# Mutations in a minibinder against 2-aminomuconate deaminase

The target was 2-aminomuconate deaminase from Xanthomonadaceae.

Target sequence: MAERGIEVPGAPTPVGHYPHARRVGDLLYISGAGPRDAASNSVPGNVVDAGGNVIDHDITAQWHSVIGNIELVLTYCGLGWADVVDVTVFLTDYARDFTTYNALWAAQFPSIPDAPCRTTMEVSRLPGPIHIELKVIAQFPTGA

Starting binder sequence: MVKLVYVSSKNGSVYAYLRDDKGRFISVYVEGDSVTVQTSIPSLTKENVEVERDGDYIIVRIKEKKGTYVVRYRLDKEPEDPEDYNVPN

The two are predicted to dock like this:
């Protein structure tokens, strides 16, 4: 029996027709999470000019917002960061942001043997005025 | 104990990210007169968090059963090493 999509109260409302997460067996597939703040609907750290154009950004603020958004999903499902097994990271400006992002990653996952698998890549565009997005897969404890 | 992890003050907006002793987060976003709070702490709601602007400072008060944590920092400077302030109820 396929489990239904999971909607997480307080997490940013999806911009399309998809749930926050889906459970398949012992795995939790979390939808790509960007840095949009659910309550303000703004992207933390972005600098916007009078015409509404984003003219600067703060990758550290965006990172923490993404981590918070994912943590809301994990917590709702009874999981934590220690249950995360795989993360794909999408950047829109690798040359500018990789070194800072990589340091933030190490702070989040300081123990290499316990860290999730990681893939990092640059993409031409992400939905909205954002510079980082994470795709996360987590695992429920056996017998859960 | 709540610890300030990061603060950004840009274009009149303030974003603050804090963590407790268990690693759960509190984020505070201030834009104009609007204050929003998100948290992974189950017992905490936006009603437990007060934010006040005092001149060049932002003061975040987090009220729990044991007391009130107060985090104070200056908007026009990079964050210093965090210090937690706890004010009895």
């Amino acid at each position: 029996m396929a489990e239904r999509g999971i909607e997480v109260p307080g997490a940013p409302t999806p911009v399309g027709h998809y749930p926050h997460a889906r459970r398949v067996g012992d795995l939790l597939y979390i939808s790509g999470a960007g840095p949009r703040d659910a309550a303000s609907n703004s992207v933390p750290g972005n600098v916007v000019d009078a015409g509404g154009n984003v003219i600067d950004h703060d990758i550290t603020a965006q990172w923490h917002s993404v981590i918070g958004n994912i943590e809301l999903v994990l917590t709702y499902c009874g999981l934590g960061w220690a249950d995360v097994v795989d993360v794909t990271v999408f950047l829109t400006d690798y040359a500018r942001d990789f070194t800072t992002y990589n340091a933030l990653w190490a702070a989040q996952f300081p123990s290499i043997p316990d860290a999730p698998c990681r893939t990092t890549m640059e993409v031409s565009r992400l939905p909205g005025p954002i510079h980082i997005e994470l795709k996360v897969i987590a695992q429920f404890p056996t017998g859960a | 104990m709540v610890k300030l992890v990061y603060v950004s003050s840009k274009n009149g907006s303030v974003y603050a990210y804090l963590r407790d002793d268990k690693g759960r987060f509190i984020s505070v976003y201030v834009e104009g007169d609007s204050v929003t709070v998100q948290t992974s702490i189950p017992s905490l709601t936006k009603e437990n968090v007060e934010v006040e602007r005092d001149g060049d400072y932002i003061i975040v008060r987090i009220k729990e059963k044991k007391g009130t944590y107060v985090v104070r920092y200056r908007l026009d400077k990079e964050p210093e090493d965090p210090e937690d302030y706890n004010v009895p109820n």

All structures and outcomes described here were predicted by a model, and none was measured in an experiment.

## G23R

Binder G23, in strand 3, only grazed target E71. With arginine in its place, the variant scored below the starting design. The model could not place this binder reliably, so the new contacts were unknown. A long, charged side chain may have been hard to accommodate where glycine had none.

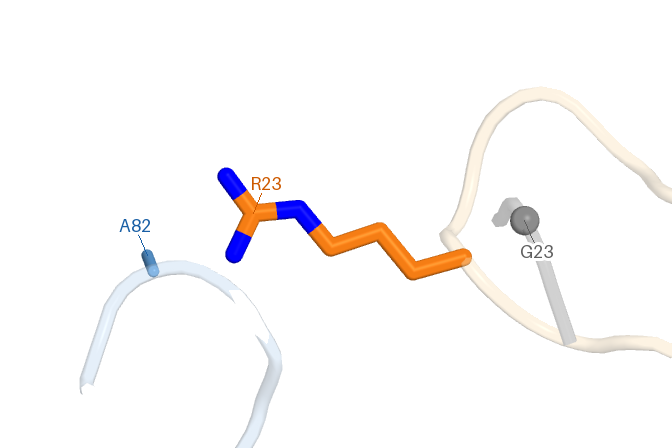
G23R overlaid on the earlier pose, with the old residue in gray, the new side chain in orange and target A82 in blue. In every panel, a dashed line is a polar contact in that particular model; some don't hold up in repeat predictions, and the text doesn't count them.

## K10S+F25Y

The binder's loop residue K10 lay against target G45, V47 and D58, while F25 in strand 3 covered target G68, E71 and L72 on a helix. Predicted affinity decreased sharply from the start, and no trustworthy pose emerged. Serine lacked lysine's reach and charge, and tyrosine added a hydroxyl at a partly nonpolar patch. Either could have been responsible.

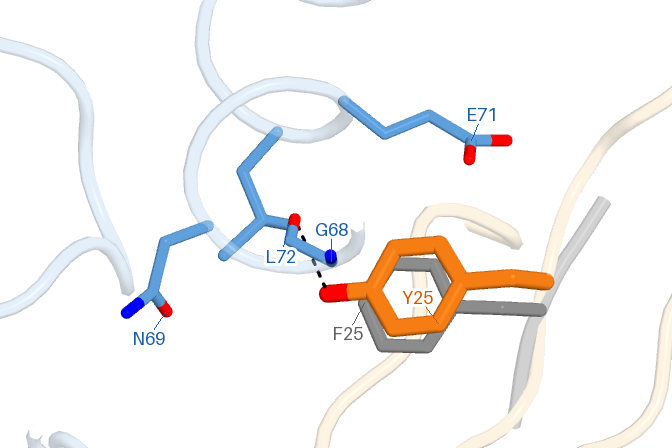
F25Y with target G68, N69, E71 and L72.

## Y17Q

In binder strand 2, Y17 rested against H64 of the target helix. The glutamine variant scored below the start. Its placement was uncertain, but a flexible amide was probably a poor substitute for a flat ring against histidine.

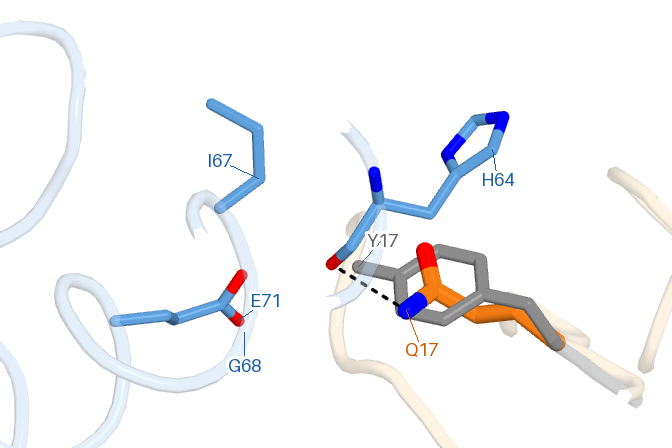
Y17Q beside target H64, I67, G68 and E71.

## Y15F+Q38S

Binder Y15, in strand 2, touched target P44 and A61, and Q38, in strand 4, hydrogen-bonded to the backbone of target G10. This pair scored far below the start and gave no dependable model of the complex. Serine may have been too short to reach that backbone, or the tyrosine hydroxyl may have mattered; the two effects could not be separated.

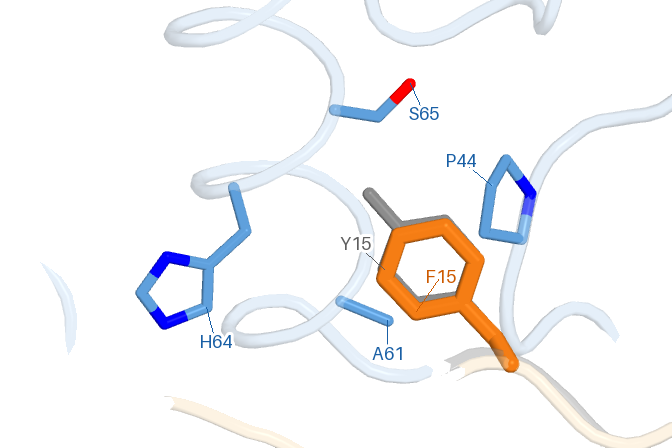
Y15F overlaid on the earlier pose, with target P44, A61, H64 and S65.

## Q38N

This mutation kept the amide of binder Q38, the hydrogen-bond partner of target G10, but shortened the side chain by one carbon. Predicted affinity decreased relative to the start. With no reliable pose to inspect, a plausible inference was that the amide needed glutamine's full reach.

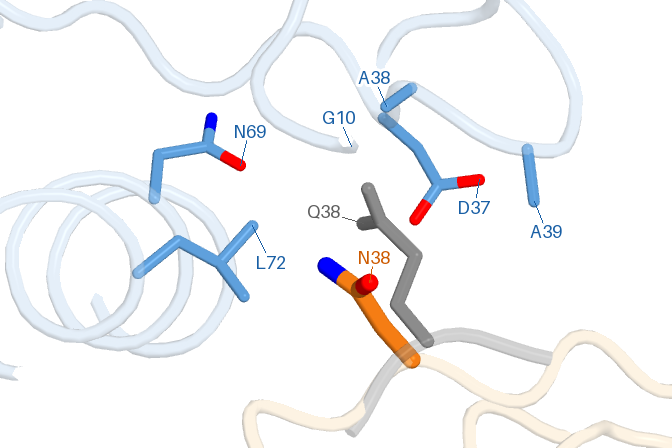
Q38N among target G10, D37, A38, A39, N69 and L72.

## R19K+Y29K

Binder R19, in strand 2, formed a salt bridge with target E71, and Y29, in strand 3, leaned on the target's loop residues S40 and S42. Lysine at both positions brought a large decrease in predicted affinity and left the binding arrangement unresolved. Lysine preserved arginine's charge without its forked hydrogen-bonding group, and it lacked tyrosine's broad face. Either difference might have been costly.

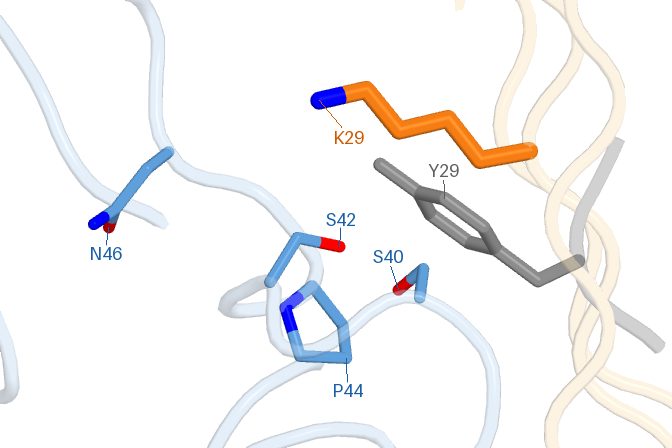
Y29K with target S40, S42, P44 and N46.

## K10L+Q38R

Leucine replaced binder K10, which contacted target G45, V47 and D58, and arginine replaced binder Q38, which bonded to the target G10 backbone. The variant scored far below the start, which remained the best design so far. No new contacts could be assigned with confidence. Possible causes included removing a positive charge near target D58 and crowding the space that glutamine had occupied.

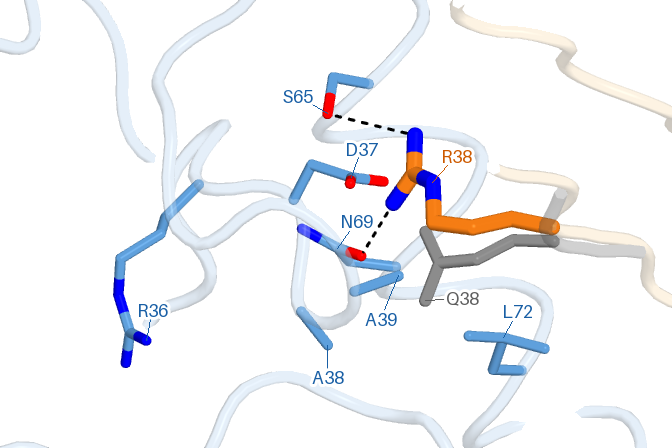
Q38R near target R36, D37, A38, A39, S65, N69 and L72.

## Y17F

Here binder Y17, which lay against target H64, kept its ring and lost only its hydroxyl. Predicted affinity increased greatly, and the variant became the best design so far.

F17 still touched H64, and hydrogen bonds appeared elsewhere, from binder N11 to the target V48 backbone and from binder Q38 to target N69. Taken with Y17Q, this suggested that the site favored a nonpolar ring. Burying a hydroxyl without a partner costs its interactions with water, so removing it may have let the binder settle more closely.

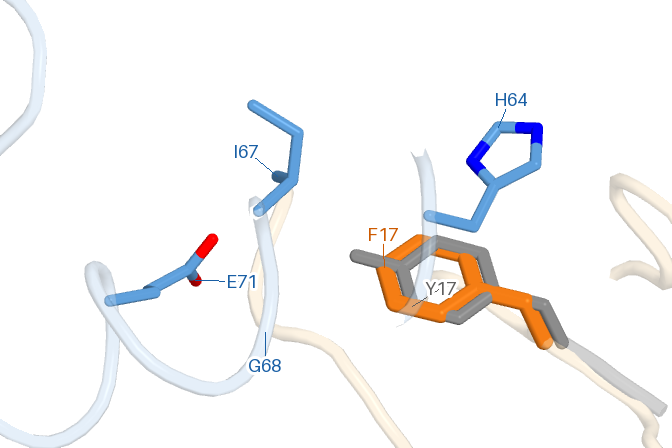
Y17F with target H64, I67, G68 and E71.

## N11G+T36S

In the Y17F design, the binder's loop residue N11 bonded to the target V48 backbone. Binder T36, in strand 4, hydrogen-bonded to target D37 and lay against both D37 and A39. The double mutant scored above that design, and both mutations were carried forward.

G11 gave up the backbone bond and merely brushed target N46 and V47, while S36 kept the bond to D37. Binder K10 gained packing and a salt bridge with target D56, plus a hydrogen bond to the target H57 backbone. Glycine may have freed the loop to reposition K10, although neither mutation was tested alone.

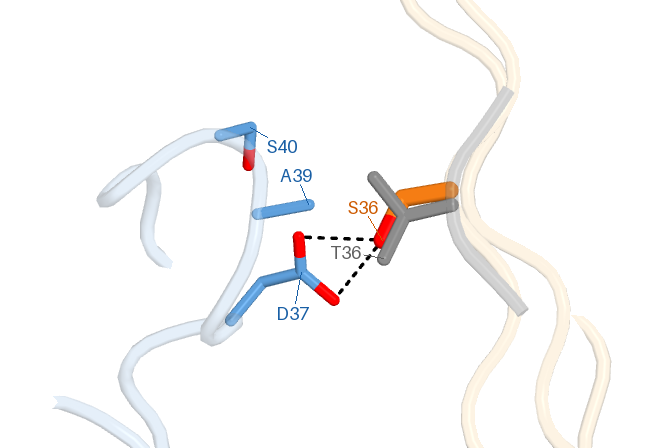
T36S beside target D37, A39 and S40.

## Y6H+Y15Q

Binder Y6, in strand 1, hydrogen-bonded to target D58 and spread across D58, T60, A61 and H64. Binder Y15 now touched target P44, A61 and S65 and bonded to the S65 backbone. Replacing both decreased predicted affinity relative to the best design so far.

H6 retained only target T60 and H64. Q15 still reached target P44 and A61, but its backbone bond moved to A61. The smaller side chains probably covered this surface less fully, and losing the D58 bond may have added to the cost.

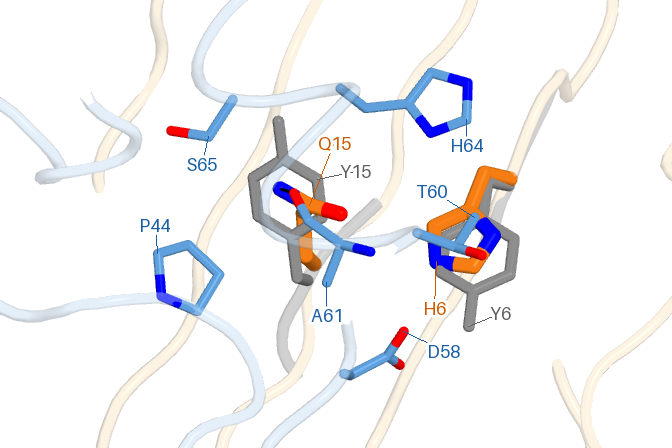
Y6H+Y15Q with target P44, D58, T60, A61, H64 and S65.

## Y15I+F17N

Both mutations replaced rings in binder strand 2: Y15, against target P44, A61 and S65, and F17, against target H64. The result scored far below the best design so far, with no credible pose. A polar amide at position 17 echoed Y17Q, but the branched isoleucine, unable to make tyrosine's hydrogen bond, could also have contributed.

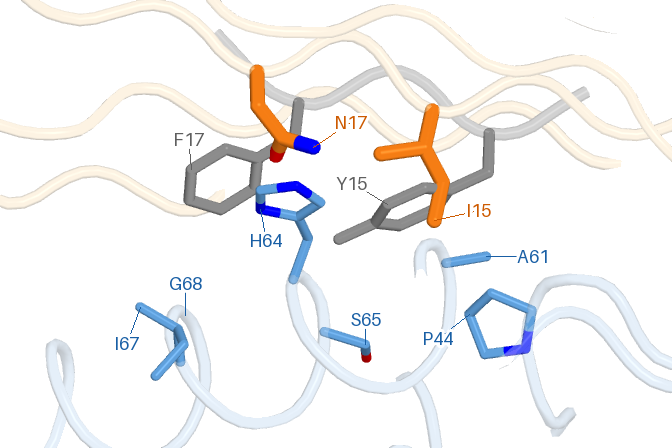
Y15I+F17N with target P44, A61, H64, S65, I67 and G68.

## S40A

The binder's own S40, in a loop, hydrogen-bonded to target E71. Alanine left predicted affinity essentially unchanged and was not kept. A40 rested against E71, and the backbone of binder F25 gained a hydrogen bond to that glutamate. The serine bond therefore seemed dispensable or readily replaced.

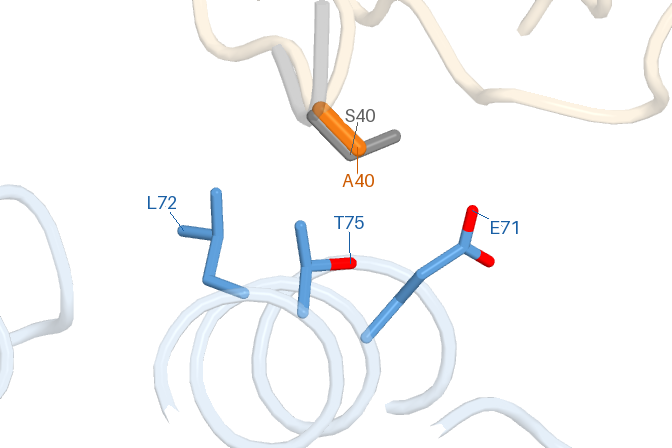
Binder S40A with target E71, L72 and T75.

## Y73K

Binder Y73, in strand 7, had no persistent contact with the target. The lysine variant scored above the best design so far and took its place. K73 made no lasting contact either, so the interface contacts did not explain the gain.

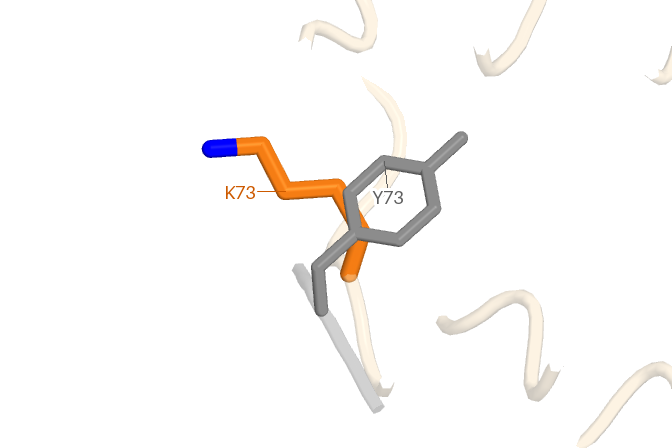
Y73K with the old binder overlaid on the new pose and no target residue near enough to draw.

## Y15W

On the design carrying Y73K, tryptophan replaced binder Y15, which touched target P44, A61 and S65 and bonded to the S65 backbone. Predicted affinity decreased steeply.

The binder shifted, and W15 lay against target D37, S42 and P44. Binder F17 moved onto target P44, A61 and S65, while binder K10 lost its packing against target D56 and H57, and binder Y29 left target D37. The larger ring probably did not fit tyrosine's site, disturbing contacts well beyond its own.

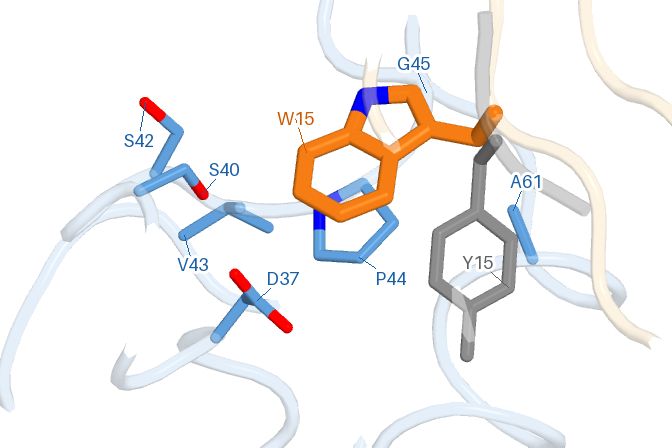
Y15W among target D37, S40, S42, V43, P44, G45 and A61.

## F17Y+F25I

Binder F17, against target H64, reverted to tyrosine, and binder F25, over target G68, E71 and L72, became isoleucine. This combination scored below the best design so far.

Y17 touched target A61, H64 and S65. I25 packed against target H64 instead of the former patch, and its backbone bonded to E71. Binder Y15 traded its target A61 contact and S65 bond for contacts with target D37 and S40, and binder K10 exchanged target D58 for G45. The decrease agreed with the earlier preference for F17, though losing the F25 ring may also have mattered.

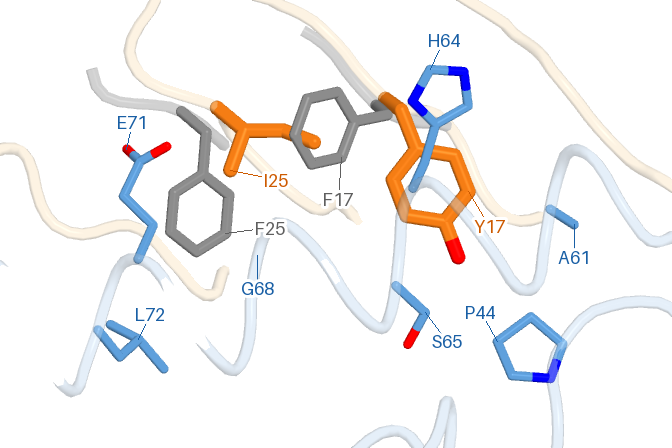
F17Y+F25I with target P44, A61, H64, S65, G68, E71 and L72.

## Y6I+E31D

Binder Y6 bonded to target D58 and also covered T60, A61 and H64, while binder E31, in strand 3, hydrogen-bonded to target S42. A large decrease in predicted affinity followed these mutations, and the model found no convincing placement. Isoleucine lacked both ring and hydroxyl, and aspartate may have fallen short of S42. Their separate effects remained unknown.

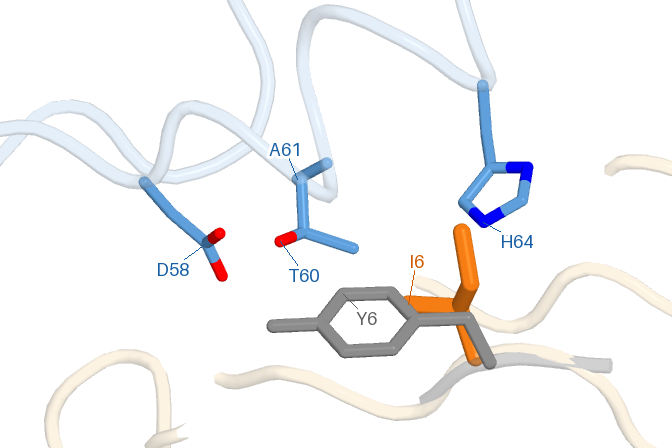
Y6I overlaid on the earlier pose, with target D58, T60, A61 and H64.

## S40A on the Y73K design

In the design carrying Y73K, binder S40 made only glancing contact with target E71, L72 and T75. The alanine variant scored about level with it, so serine stayed. A40 skimmed the same residues, again suggesting that the hydroxyl contributed little.

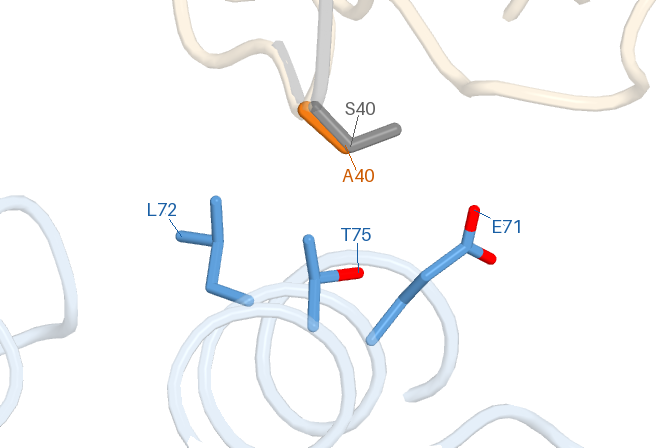
Binder S40A beside target E71, L72 and T75.

## F25N

Asparagine replaced the binder's F25 ring, which lay across target G68, E71 and L72. The variant scored far below the best design so far.

N25 touched target E71 and hydrogen-bonded to it through both side chain and backbone, but the G68 and L72 contacts disappeared and the binder shifted. Binder K10 lost packing against target H57 and D58, and binder Y15 left target A61 and bonded to S42. Glycine leaves an open patch on a helix that a flat ring can cover, and the added hydrogen bonds apparently could not replace that fit.

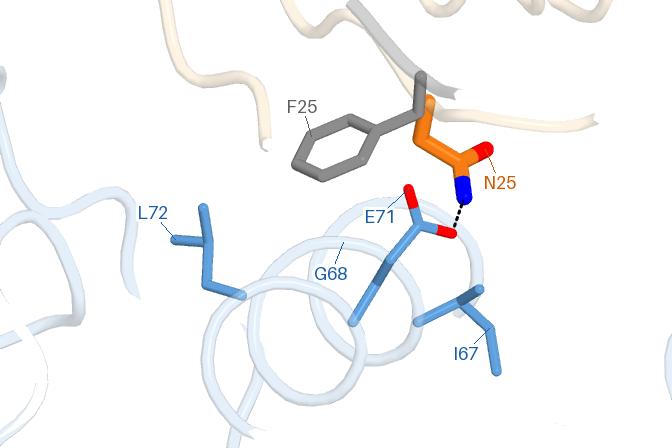
F25N with target I67, G68, E71 and L72.

## The final design

The best design overall carried N11G+Y17F+T36S+Y73K. It scored far above the start, and its interface was predicted with confidence.

Final binder sequence: MVKLVYVSSKGGSVYAFLRDDKGRFISVYVEGDSVSVQTSIPSLTKENVEVERDGDYIIVRIKEKKGTYVVRKRLDKEPEDPEDYNVPN

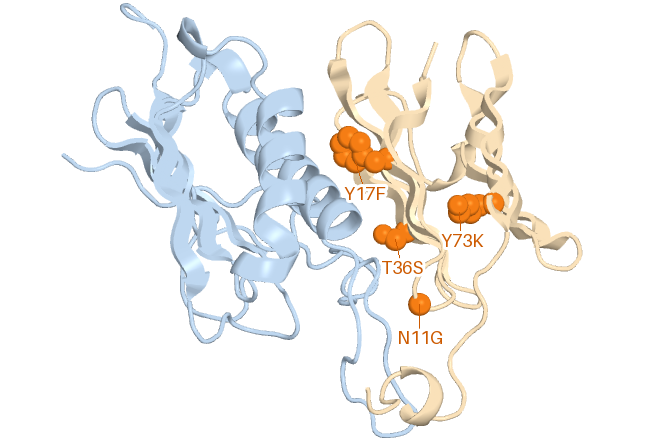
The final complex, with the target in pale blue, the binder in pale orange and side chains that differ from the start as orange spheres.

## What the target wanted from a binder

The predictions favored aromatic side chains along the target helix from T60 to L72. Binder position 17 gave the clearest lesson: phenylalanine against target H64 was preferred to tyrosine or glutamine. Binder F25 supplied a nonpolar ring over target G68 and L72. Tyrosine suited binder positions 6 and 15, where hydrogen-bond partners were available in target D58 and the S65 backbone, although Y6 was only ever changed alongside another residue.

Polar contacts surrounded these rings. Glutamine at binder position 38 reached target G10 and N69, and was preferred to the shorter asparagine. The favored design also paired binder K10 and R19 with target D56 and E71, respectively, and binder S8, E31 and S36 with target D58, S42 and D37, while binder Y29 covered the target loop around S42. None of these latter contributions was isolated. N11G+T36S helped as a pair, Y73K helped for no evident reason, and binder position 40 accepted serine or alanine.

The predictions argued against amides in place of the binder's rings at 17 and 25, tryptophan at 15 and arginine at 23. They also disfavored gaining hydrogen bonds at the expense of nonpolar packing on the target helix.